The surface of the Rieske (2Fe-2S) region from Rhodospirillum rubrum sets a binder a mixed chemical problem: a small greasy patch, formed largely by loops, sits among arginines and aspartates. A binder must cover the patch closely without leaving the charges around it unanswered. Rieske domains carry an iron-sulfur cluster held by two cysteines and two histidines. The structures and the affinity changes described here all come from computation; nothing has been measured at the bench.

Target sequence: MAAARSVQALCALADLGDPGARGLRVSDGDGLPLRLVVVRRGQGVFGYVNSCPHNHIPLDFRPDDFFDLDHRYIQCATHGALFLIDSGLCVEGPCKGDRLRPIALSVRDGIVFGEIP

Starting antibody Fv, heavy and light chains: VH: DVQLQESGPSLVKPSQTLSLTCSVTGDSITGDFWSWIRKFPGNRLEYMGYVYDERNTYYNPSLKSRISITRDTSKNQYYLDLNSVTTEDTATYYCANLKFDYWGQGTLVTVSA VL: DIVLTQSPATLSVTPGNSVSLSCRASQSVGNKLHWYQQKSHESPRLLIKYATERESGIPSRFRGRGRGTRFRLSINSVETEDFGMYFCQQSARFPLTFGGGTKLEIK

Structure prediction before any mutation:
Amino acid sequence: MAAARSVQALCALADLGDPGARGLRVSDGDGLPLRLVVVRRGQGVFGYVNSCPHNHIPLDFRPDDFFDLDHRYIQCATHGALFLIDSGLCVEGPCKGDRLRPIALSVRDGIVFGEIP
Amino acid sequence: DVQLQESGPSLVKPSQTLSLTCSVTGDSITGDFWSWIRKFPGNRLEYMGYVYDERNTYYNPSLKSRISITRDTSKNQYYLDLNSVTTEDTATYYCANLKFDYWGQGTLVTVSA
Amino acid sequence: DIVLTQSPATLSVTPGNSVSLSCRASQSVGNKLHWYQQKSHESPRLLIKYATERESGIPSRFRGRGRGTRFRLSINSVETEDFGMYFCQQSARFPLTFGGGTKLEIK
């Protein structure tokens, strides 16, 4: 089997808007810092590493500012790349065709958990 | 308690390069975006650009051929170089993080023969 | 570039009265519009982020509203410490841009 993943409590579901997004910093299985984003839209929650595939910088420069103007896409605030919320696929911008790296999420008792590599 | 402070010359001659330093204390500059902004006489503010790391910078297109923003993580400083200045570059120069909740005090730079 | 137009350029008010400052964007910025105060010889100070959210430590007499292209900053019962320059700033598109400012001065 692959190396064990850490399941960590990330945030309360109630602390996310709808649609809503929140940036988080956690430690990975090697103790190294990892930036995440959790996005809620309706009944769905989606998790990604907070790193643009284009140049590996954070998607947000103001905390928790992860959406385009219409809240239809995850948006890189510095370069304007647009990503589908439910898959992380880049549909516009310099990294079109690439994906945000997904983080598996689950919700239990109103808490969002993530499987951290 | 992050603090930013600009330093550099207050007078620069036309055609020379304006070089400023922003010293950051209270936190590391690594992992964040660091900006330069200037305020002209008459209170007009202009965003000049940012540095995140050696490969990730942004420069306002109005300045792109003349501006360079760099950093030195060992000194916890970042820098502005503005080439080929004219009297129209006379302004108060501020360093700030990209979300603009931490600002330096500002330093007036006059470009004059 | 997104142009932010502030009006009026100068607003004279007697302390205790209320005022409203306008910022208009040349294209939609959604809610990504922020307000700053700058007093003489000081750096800008963030007051309102995302059109309506007061920054920590900002008195409740400051209120922001608007979305898209039209934004207002209201100051209820102006205090003597409120006099100075007010700027709007957008973060929807680079380059980041500022409005030309409104000077709030004592009447």
């Amino acid at each position: 089997m692959a190396a064990a993943r850490s399941v960590q409590a990330l945030c309360a579901l109630a602390d996310l808007g709808d649609p809503g997004a929140r940036g988080l910093r956690v430690s990975d299985g090697d103790g190294l810092p990892l930036r995440l984003v959790v996005v809620r839209r309706g009944q769905g929650v989606f998790g990604y590493v907070n790193s643009c595939p284009h140049n590996h910088i954070p998607l947000d420069f103001r905390p928790d500012d992860f959406f385009d103007l219409d809240h239809r896409y995850i948006q890189c605030a510095t370069h304007g790349a647009l990503f589908l919320i439910d898959s992380g696929l880049c549909v516009e911008g310099p990294c079109k065709g690439d994906r945000l790296r997904p983080i598996a999420l689950s919700v239990r008792d109103g808490i969002v958990f993530g499987e951290i590599p | 308690d992050v603090q930013l402070q600009e330093s550099g010359p207050s007078l620069v001659k036309p055609s020379q390069t304006l070089s400023l330093t922003c010293s950051v204390t209270g936190d590391s500059i690594t992992g964040d975006f660091w900006s330069w902004i200037r305020k002209f006489p008459g209170n007009r503010l202009e965003y000049m650009g940012y540095v995140y790391d050696e490969r990730n910078t942004y420069y306002n297109p109005s300045l792109k051929s003349r501006i360079s923003i760099t950093r030195d993580t060992s000194k916890n400083q970042y820098y502005l170089d503005l080439n080929s200045v004219t009297t129209e570059d006379t302004a108060t120069y501020y360093c700030a993080n990209l979300k603009f909740d931490y600002w330096g005090q500002g330093t007036l730079v006059t470009v004059s023969a | 570039d997104i142009v932010l137009t502030q009006s009026p350029a100068t607003l004279s008010v007697t302390p205790g009265n209320s005022v409203s400052l306008s910022c208009r964007a040349s294209q939609s910025v959604g809610n990504k519009l922020h307000w700053y105060q700058q007093k003489s010889h000081e750096s800008p100070r963030l007051l309102i982020k995302y059109a309506t959210e007061r920054e920590s430590g900002i008195p409740s007499r400051f209120r922001g509203r608007g979305r898209g292209t039209r934004f207002r900053l209201s100051i209820n019962s102006v205090e003597t410490e409120d006099f100075g320059m007010y700027f709007c700033q957008q973060s929807a598109r680079f380059p980041l841009t500022f409005g030309g400012g409104t000077k709030l001065e004592i009447k």

Residues are numbered sequentially along each chain, not by an antibody scheme. On the target, Ile57, Pro58 and Phe61 form the greasy patch, with Thr78 beside them. Arg25, Arg35 and Arg62 bring positive charge, and Asp60, Asp64 and Asp65 bring negative charge.

In the starting model, which is the first reference, the heavy chain covers the patch with three aromatic residues, Phe33, Tyr50 and Tyr52, while its Leu98 rests on Phe61. The light chain closes over the same target phenylalanine with Phe94 and Leu96. Around this core, light Lys32 forms a salt bridge with target Asp65, and light Tyr36 and Gln89 hydrogen-bond to target Arg62.

### Heavy Tyr52→Leu

Heavy Tyr52 lies in CDR-H2, where its ring packs against target Ile57 and Pro58. This substitution keeps a greasy side chain but removes the ring and the hydroxyl. Predicted affinity is far lower, and the reference stands. The model finds no docked arrangement it can trust, so there are no new contacts to read. A likely reason is that leucine offers less flat surface to the isoleucine and proline than an aromatic ring does.

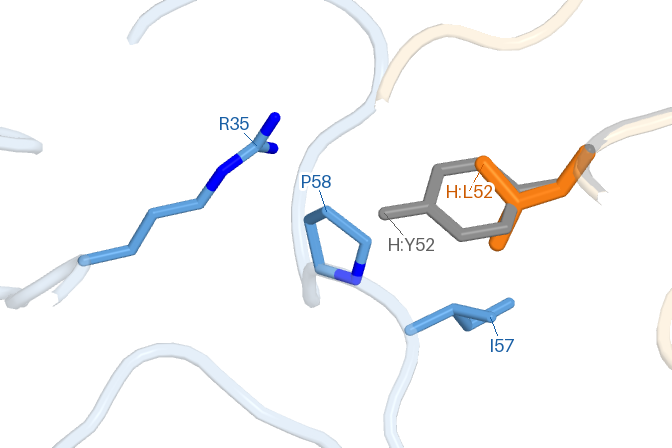
Heavy Tyr52→Leu laid onto the earlier design's pose, with target Arg35, Ile57 and Pro58; the old side chain is gray, the new one orange and the target's residues blue. Throughout, dashed lines are the polar contacts of just the one model drawn; the text follows the consensus of the predictions, so the two can differ.

### Light Phe94→Asn

Light Phe94, in CDR-L3, packs on target Phe61 and Thr78. Asparagine is smaller and polar. The variant is predicted to bind far more weakly than the reference, which is kept. Its placement on the target is too uncertain to interpret. The loss probably reflects a polar amide replacing an aromatic ring beside the target's own phenylalanine.

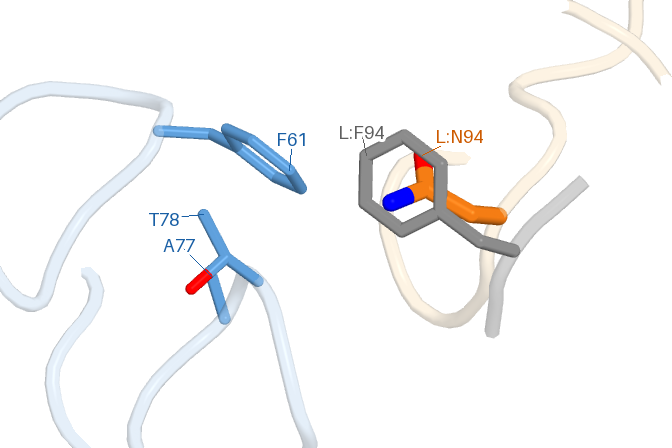
Light Phe94→Asn, with target Phe61, Ala77 and Thr78.

### Light Leu96→Ala

Two positions along the same loop, light Leu96 also packs on target Phe61. Alanine stays nonpolar but cuts the side chain back to a single methyl group. Modelled affinity falls by a large margin, so the reference is unchanged. No reliable complex emerges. The simplest inference is that alanine is too small to fill the space against Phe61.

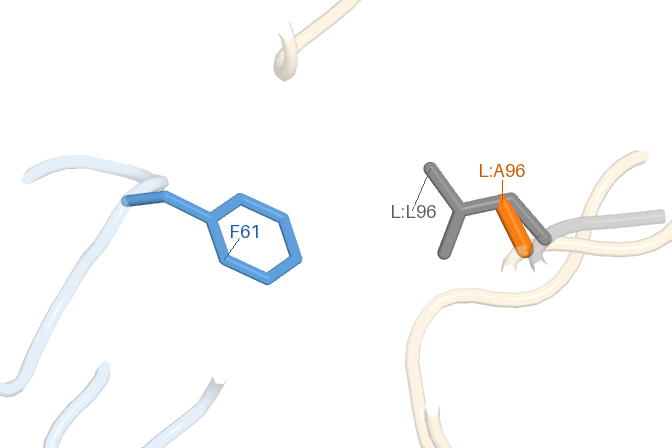
Light Leu96→Ala, with target Phe61.

### Heavy Tyr50→Arg

Heavy Tyr50, at the start of CDR-H2, packs on target Thr78. The substitution exchanges its ring for a long, flexible and positively charged chain. Predicted affinity is again far lower, and the variant is not carried forward. The model cannot settle on how the two proteins meet. Arginine's charge is costly to bury, which may be why it fits poorly where a largely nonpolar ring had packed.

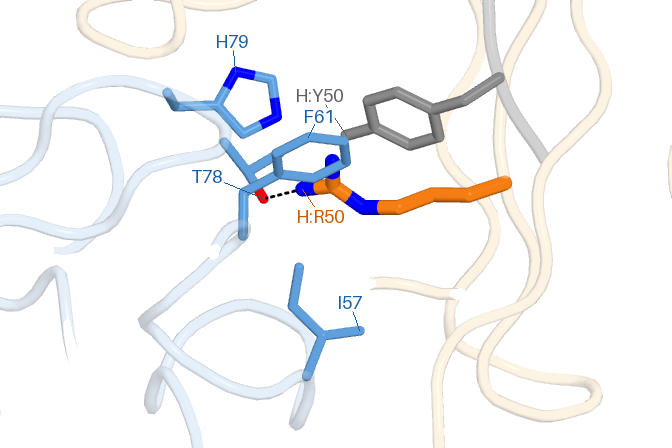
Heavy Tyr50→Arg, with target Ile57, Phe61, Thr78 and His79.

### Heavy Tyr52→Gly

The next variant returns to heavy Tyr52 and its packing on target Ile57 and Pro58. Glycine takes away the whole side chain. By prediction, binding is much weaker than in the reference, which remains in place. The computed pose is not dependable. With no side chain, position 52 has nothing to lay over the isoleucine and proline, and glycine may also loosen the loop.

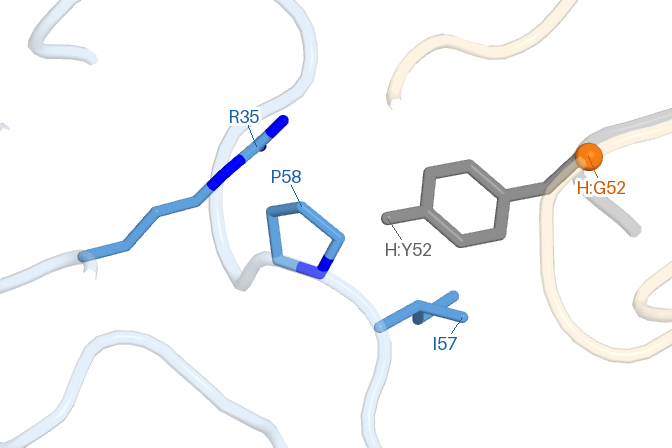
Heavy Tyr52→Gly laid onto the earlier design's pose, with target Arg35, Ile57 and Pro58.

### Heavy Tyr52→Ile

At the same position, isoleucine is greasy like leucine but branches closer to the backbone. It too replaces the ring that covers target Ile57 and Pro58. The model expects a large drop in affinity, and the reference carries on. Once more the docking is unresolved. Isoleucine lacks tyrosine's reach and flat face, which suggests that greasiness alone does not satisfy this spot.

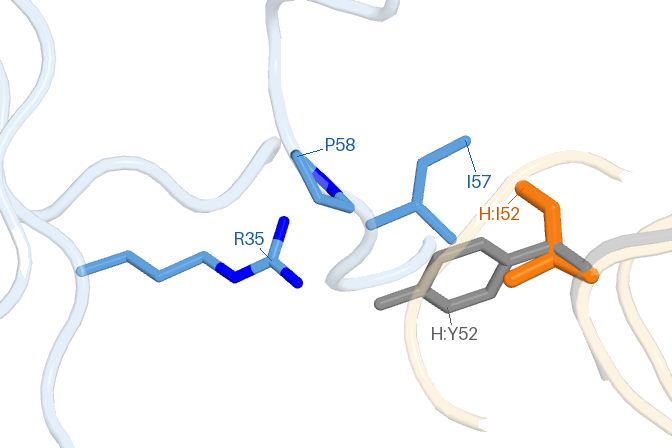
Heavy Tyr52→Ile laid onto the earlier design's pose, with target Arg35, Ile57 and Pro58.

### Light Phe94→Leu

Here light Phe94, the residue packed on target Phe61 and Thr78, becomes leucine. This is a milder change than asparagine, since the side chain remains nonpolar and fairly large. Even so, predicted affinity is far lower, and the reference is retained. The variant yields no binding mode that the model supports. Because both leucine and asparagine fail here, the missing feature is plausibly the aromatic ring.

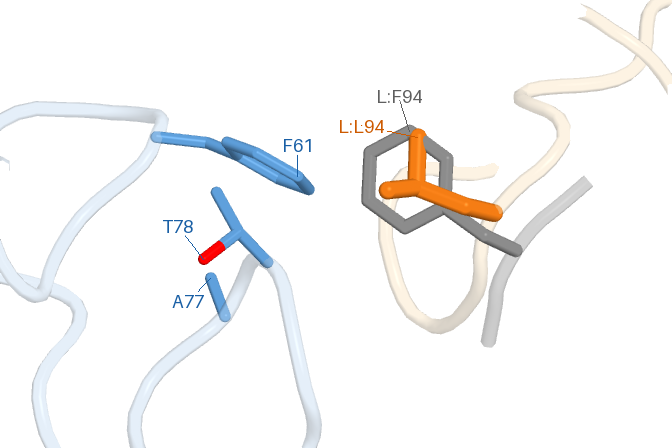
Light Phe94→Leu, with target Phe61, Ala77 and Thr78.

### Heavy Phe33→Gln

Heavy Phe33, in CDR-H1, touches more of the patch than any other single residue: target Ile57, Pro58, Phe61 and Thr78. Glutamine is flexible and polar. The predicted loss of affinity is large, and the reference stays as it was. How the variant would sit on the target remains unclear. An amide in the middle of a greasy cluster must give up its hydrogen bonds to water, a probable cost that phenylalanine avoids.

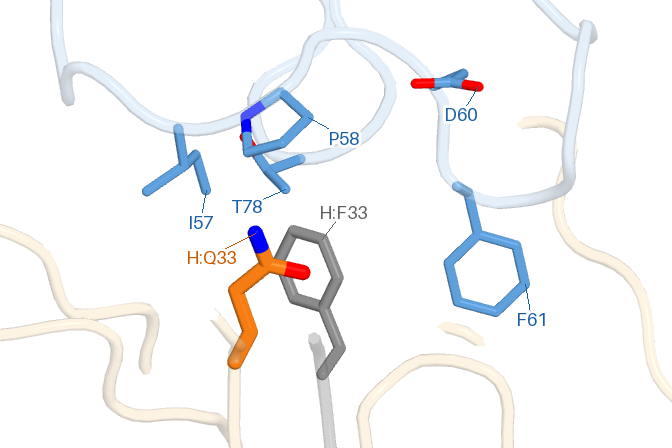
Heavy Phe33→Gln, with target Ile57, Pro58, Asp60, Phe61 and Thr78.

### Heavy Phe100→Tyr

Heavy Phe100, in CDR-H3, makes only slight contact with target Arg62. The substitution keeps the ring and adds a hydroxyl. Predicted affinity is far higher, and this variant becomes the new reference.

The contacts do not account for so large a gain. Tyr100 itself makes no lasting contact with the target in the model. Elsewhere, light Ser91 now packs on target Arg62, but heavy Lys99 loses its backbone hydrogen bond to that arginine and light Tyr50 no longer packs on it. The cause is left open.

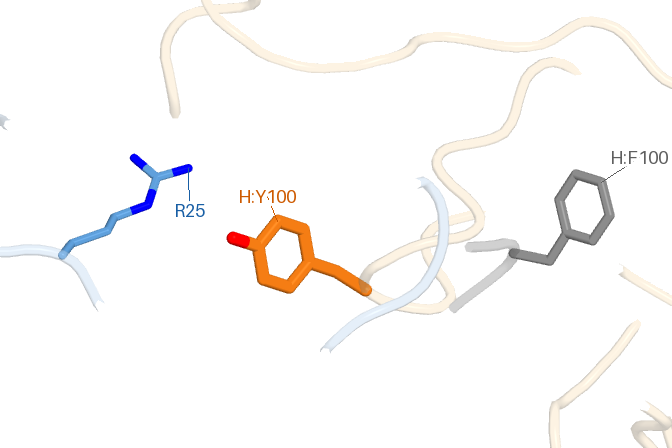
Heavy Phe100→Tyr, with the old binder laid onto the new pose and target Arg25 shown.

### Heavy Tyr52→Phe

Against the new reference, heavy Tyr52 changes once more, this time losing only its hydroxyl. The tyrosine packs on target Ile57 and Pro58. Predicted affinity is about the same, so the substitution is not adopted. Phe52 keeps both contacts, although light Ser91 loses its packing on target Arg62. The hydroxyl seems to matter little at this position. Set beside the leucine, isoleucine and glycine variants, the result points to the ring as the useful part.

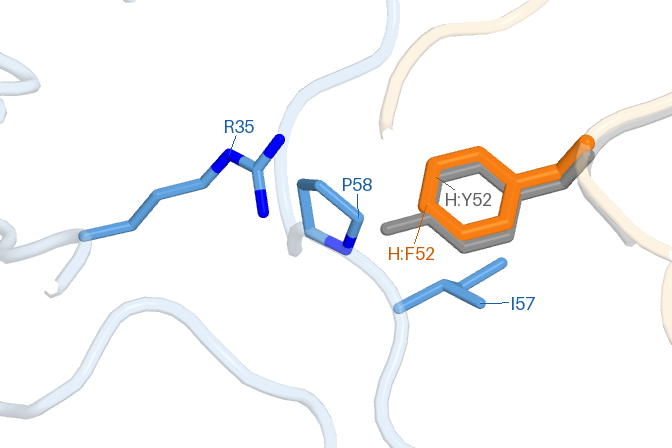
Heavy Tyr52→Phe, with target Arg35, Ile57 and Pro58.

### Heavy Lys99→Tyr

Heavy Lys99 is next to Tyr100 in CDR-H3 and packs on target Pro63. Tyrosine replaces its charged, flexible chain with a ring. Predicted affinity is higher, by a clear but not dramatic step, and the variant becomes the reference, now carrying both Tyr99 and Tyr100.

Tyr99 packs on target Arg62 as well as Pro63. Further away, heavy Asp32 forms salt bridges with target Arg25 and Arg35, and heavy Tyr100 hydrogen-bonds to Arg25. In exchange, light His34 loses a hydrogen bond to Arg62, and light Ser91 loses its packing there. A ring probably suits the proline and arginine better than a lysine, whose charge matches that of the arginine.

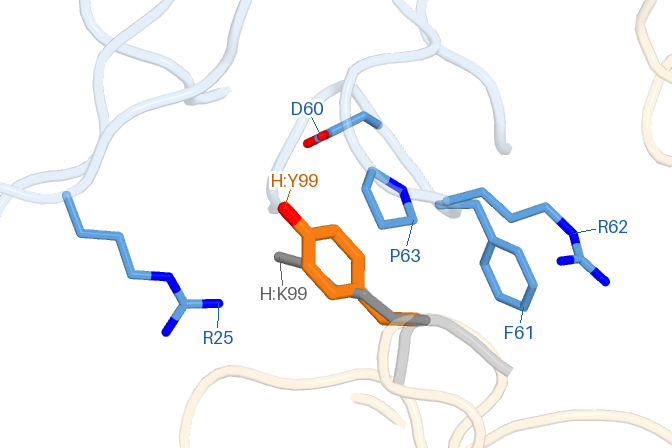
Heavy Lys99→Tyr, with target Arg25, Asp60, Phe61, Arg62 and Pro63.

### Heavy Tyr99→Phe

This substitution removes the hydroxyl from heavy Tyr99, which packs on target Arg62 and Pro63. Predicted affinity is essentially unchanged, and the reference keeps its tyrosine. Phe99 packs on the same two residues. The ring therefore appears to do most of the work here, with the hydroxyl adding little.

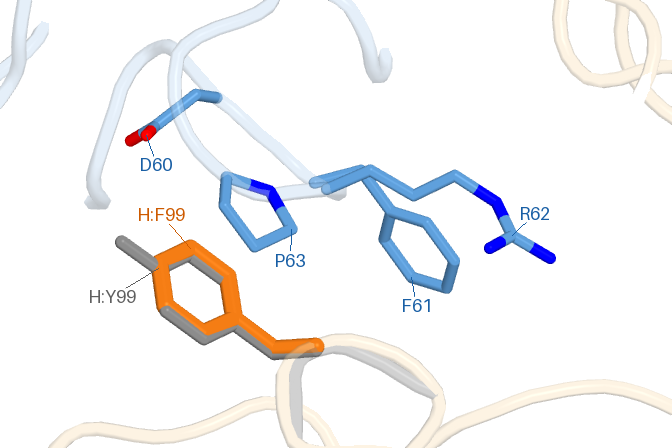
Heavy Tyr99→Phe, with target Asp60, Phe61, Arg62 and Pro63.

### Heavy Tyr99→Asn

Asparagine now takes the place of heavy Tyr99 and its ring, which spans target Arg62 and Pro63. The model puts affinity lower than the reference, plainly though not drastically, and the variant is dropped. Asn99 still packs on Pro63 but no longer on Arg62. Light His34 gains a hydrogen bond to that arginine, which evidently does not make up the difference. The smaller, non-aromatic side chain likely covers too little surface.

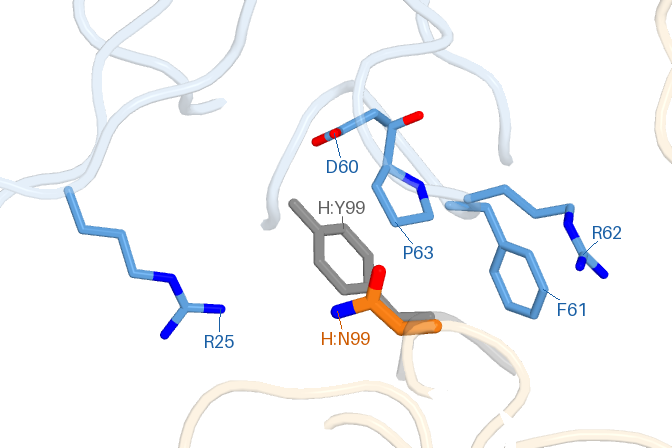
Heavy Tyr99→Asn, with target Arg25, Asp60, Phe61, Arg62 and Pro63.

### Light Leu96→Phe

Light Leu96, which packs on target Phe61, is here enlarged to an aromatic residue. Predicted affinity barely differs from that of the reference, and leucine is kept. Phe96 holds the same contact. Since alanine fails at this position, the site seems to need a nonpolar side chain of some bulk, but not necessarily a ring.

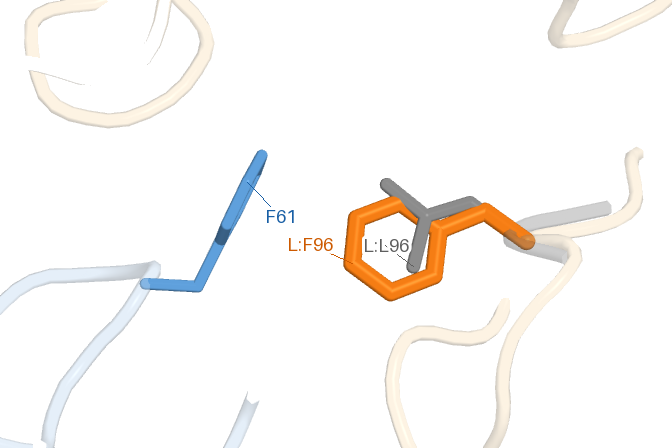
Light Leu96→Phe, with target Phe61.

### Light Tyr50→Ile

In the current reference, light Tyr50 of CDR-L2 hydrogen-bonds through its side chain to the backbone of target Pro63 and packs on Asp65. Isoleucine cannot make that hydrogen bond and has no ring. Yet the prediction shows no real change in affinity, and the reference stands. Ile50 makes no lasting contact with the target. Heavy Tyr99 gains a hydrogen bond to target Asp60, and light His34 gains one to Arg62. These may offset what is lost.

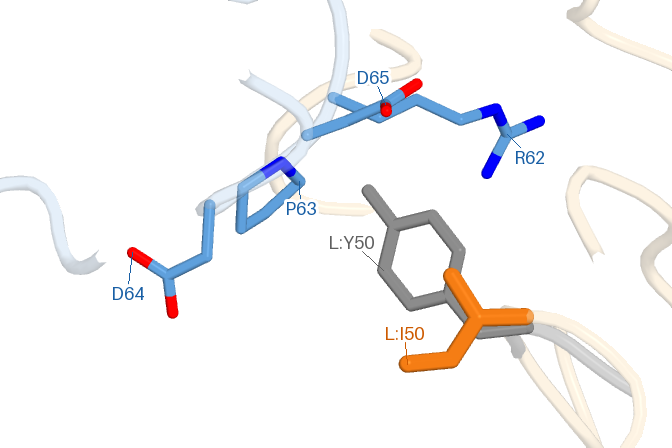
Light Tyr50→Ile, with target Arg62, Pro63, Asp64 and Asp65.

### Light Ser28→Tyr

Light Ser28, in CDR-L1, only grazes target Leu69. Tyrosine is much larger and can reach further. Predicted affinity stays level with the reference, so serine is retained. Tyr28 does pack on Leu69, but the added contact brings no predicted benefit. It may lie too far from the main greasy patch to count for much.

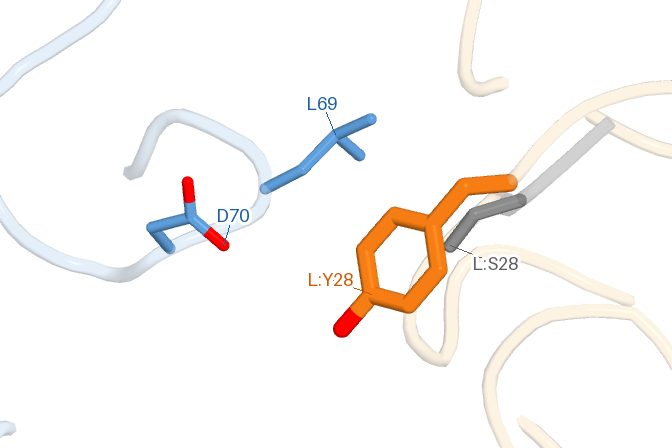
Light Ser28→Tyr, with target Leu69 and Asp70.

### What the site asks of a binder

The best design overall is the starting antibody with two heavy-chain substitutions, Phe100→Tyr/Lys99→Tyr. Its predicted affinity is far higher than that of the start.

Final heavy and light chains: VH: DVQLQESGPSLVKPSQTLSLTCSVTGDSITGDFWSWIRKFPGNRLEYMGYVYDERNTYYNPSLKSRISITRDTSKNQYYLDLNSVTTEDTATYYCANLYYDYWGQGTLVTVSA VL: DIVLTQSPATLSVTPGNSVSLSCRASQSVGNKLHWYQQKSHESPRLLIKYATERESGIPSRFRGRGRGTRFRLSINSVETEDFGMYFCQQSARFPLTFGGGTKLEIK

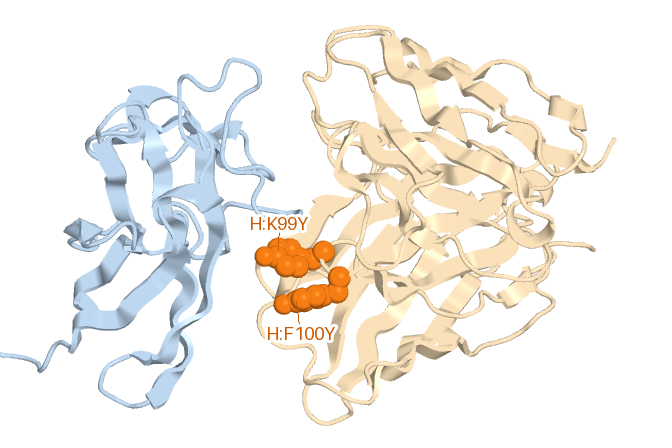
The whole final complex, with the target in pale blue, the binder in pale orange and the side chains that differ from the start as orange spheres.

The predictions favor an aromatic clamp around target Ile57, Pro58, Phe61 and Thr78. Heavy position 52 wants a ring, either tyrosine or phenylalanine; leucine, isoleucine and glycine all fall far short. Light position 94 wants phenylalanine over leucine or asparagine. Light position 96 accepts leucine or phenylalanine but not alanine. At heavy positions 33 and 50, the predictions favor the original phenylalanine and tyrosine over glutamine and arginine, the only alternatives tried.

Beside the patch, heavy position 99 favors a ring that can cover target Arg62 and Pro63, with or without a hydroxyl. Tyrosine at heavy position 100 is strongly favored over phenylalanine, though the contacts leave the reason unclear. Light positions 28 and 50 appear tolerant, so they are less promising places to look for large gains.

The changes to avoid are those that shrink, charge or make polar the side chains facing the greasy patch. The charged rim calls for partners such as heavy Asp32 for target Arg25 and Arg35, and light Lys32 for Asp65. Neither residue was varied, so their importance is an inference from the modelled contacts.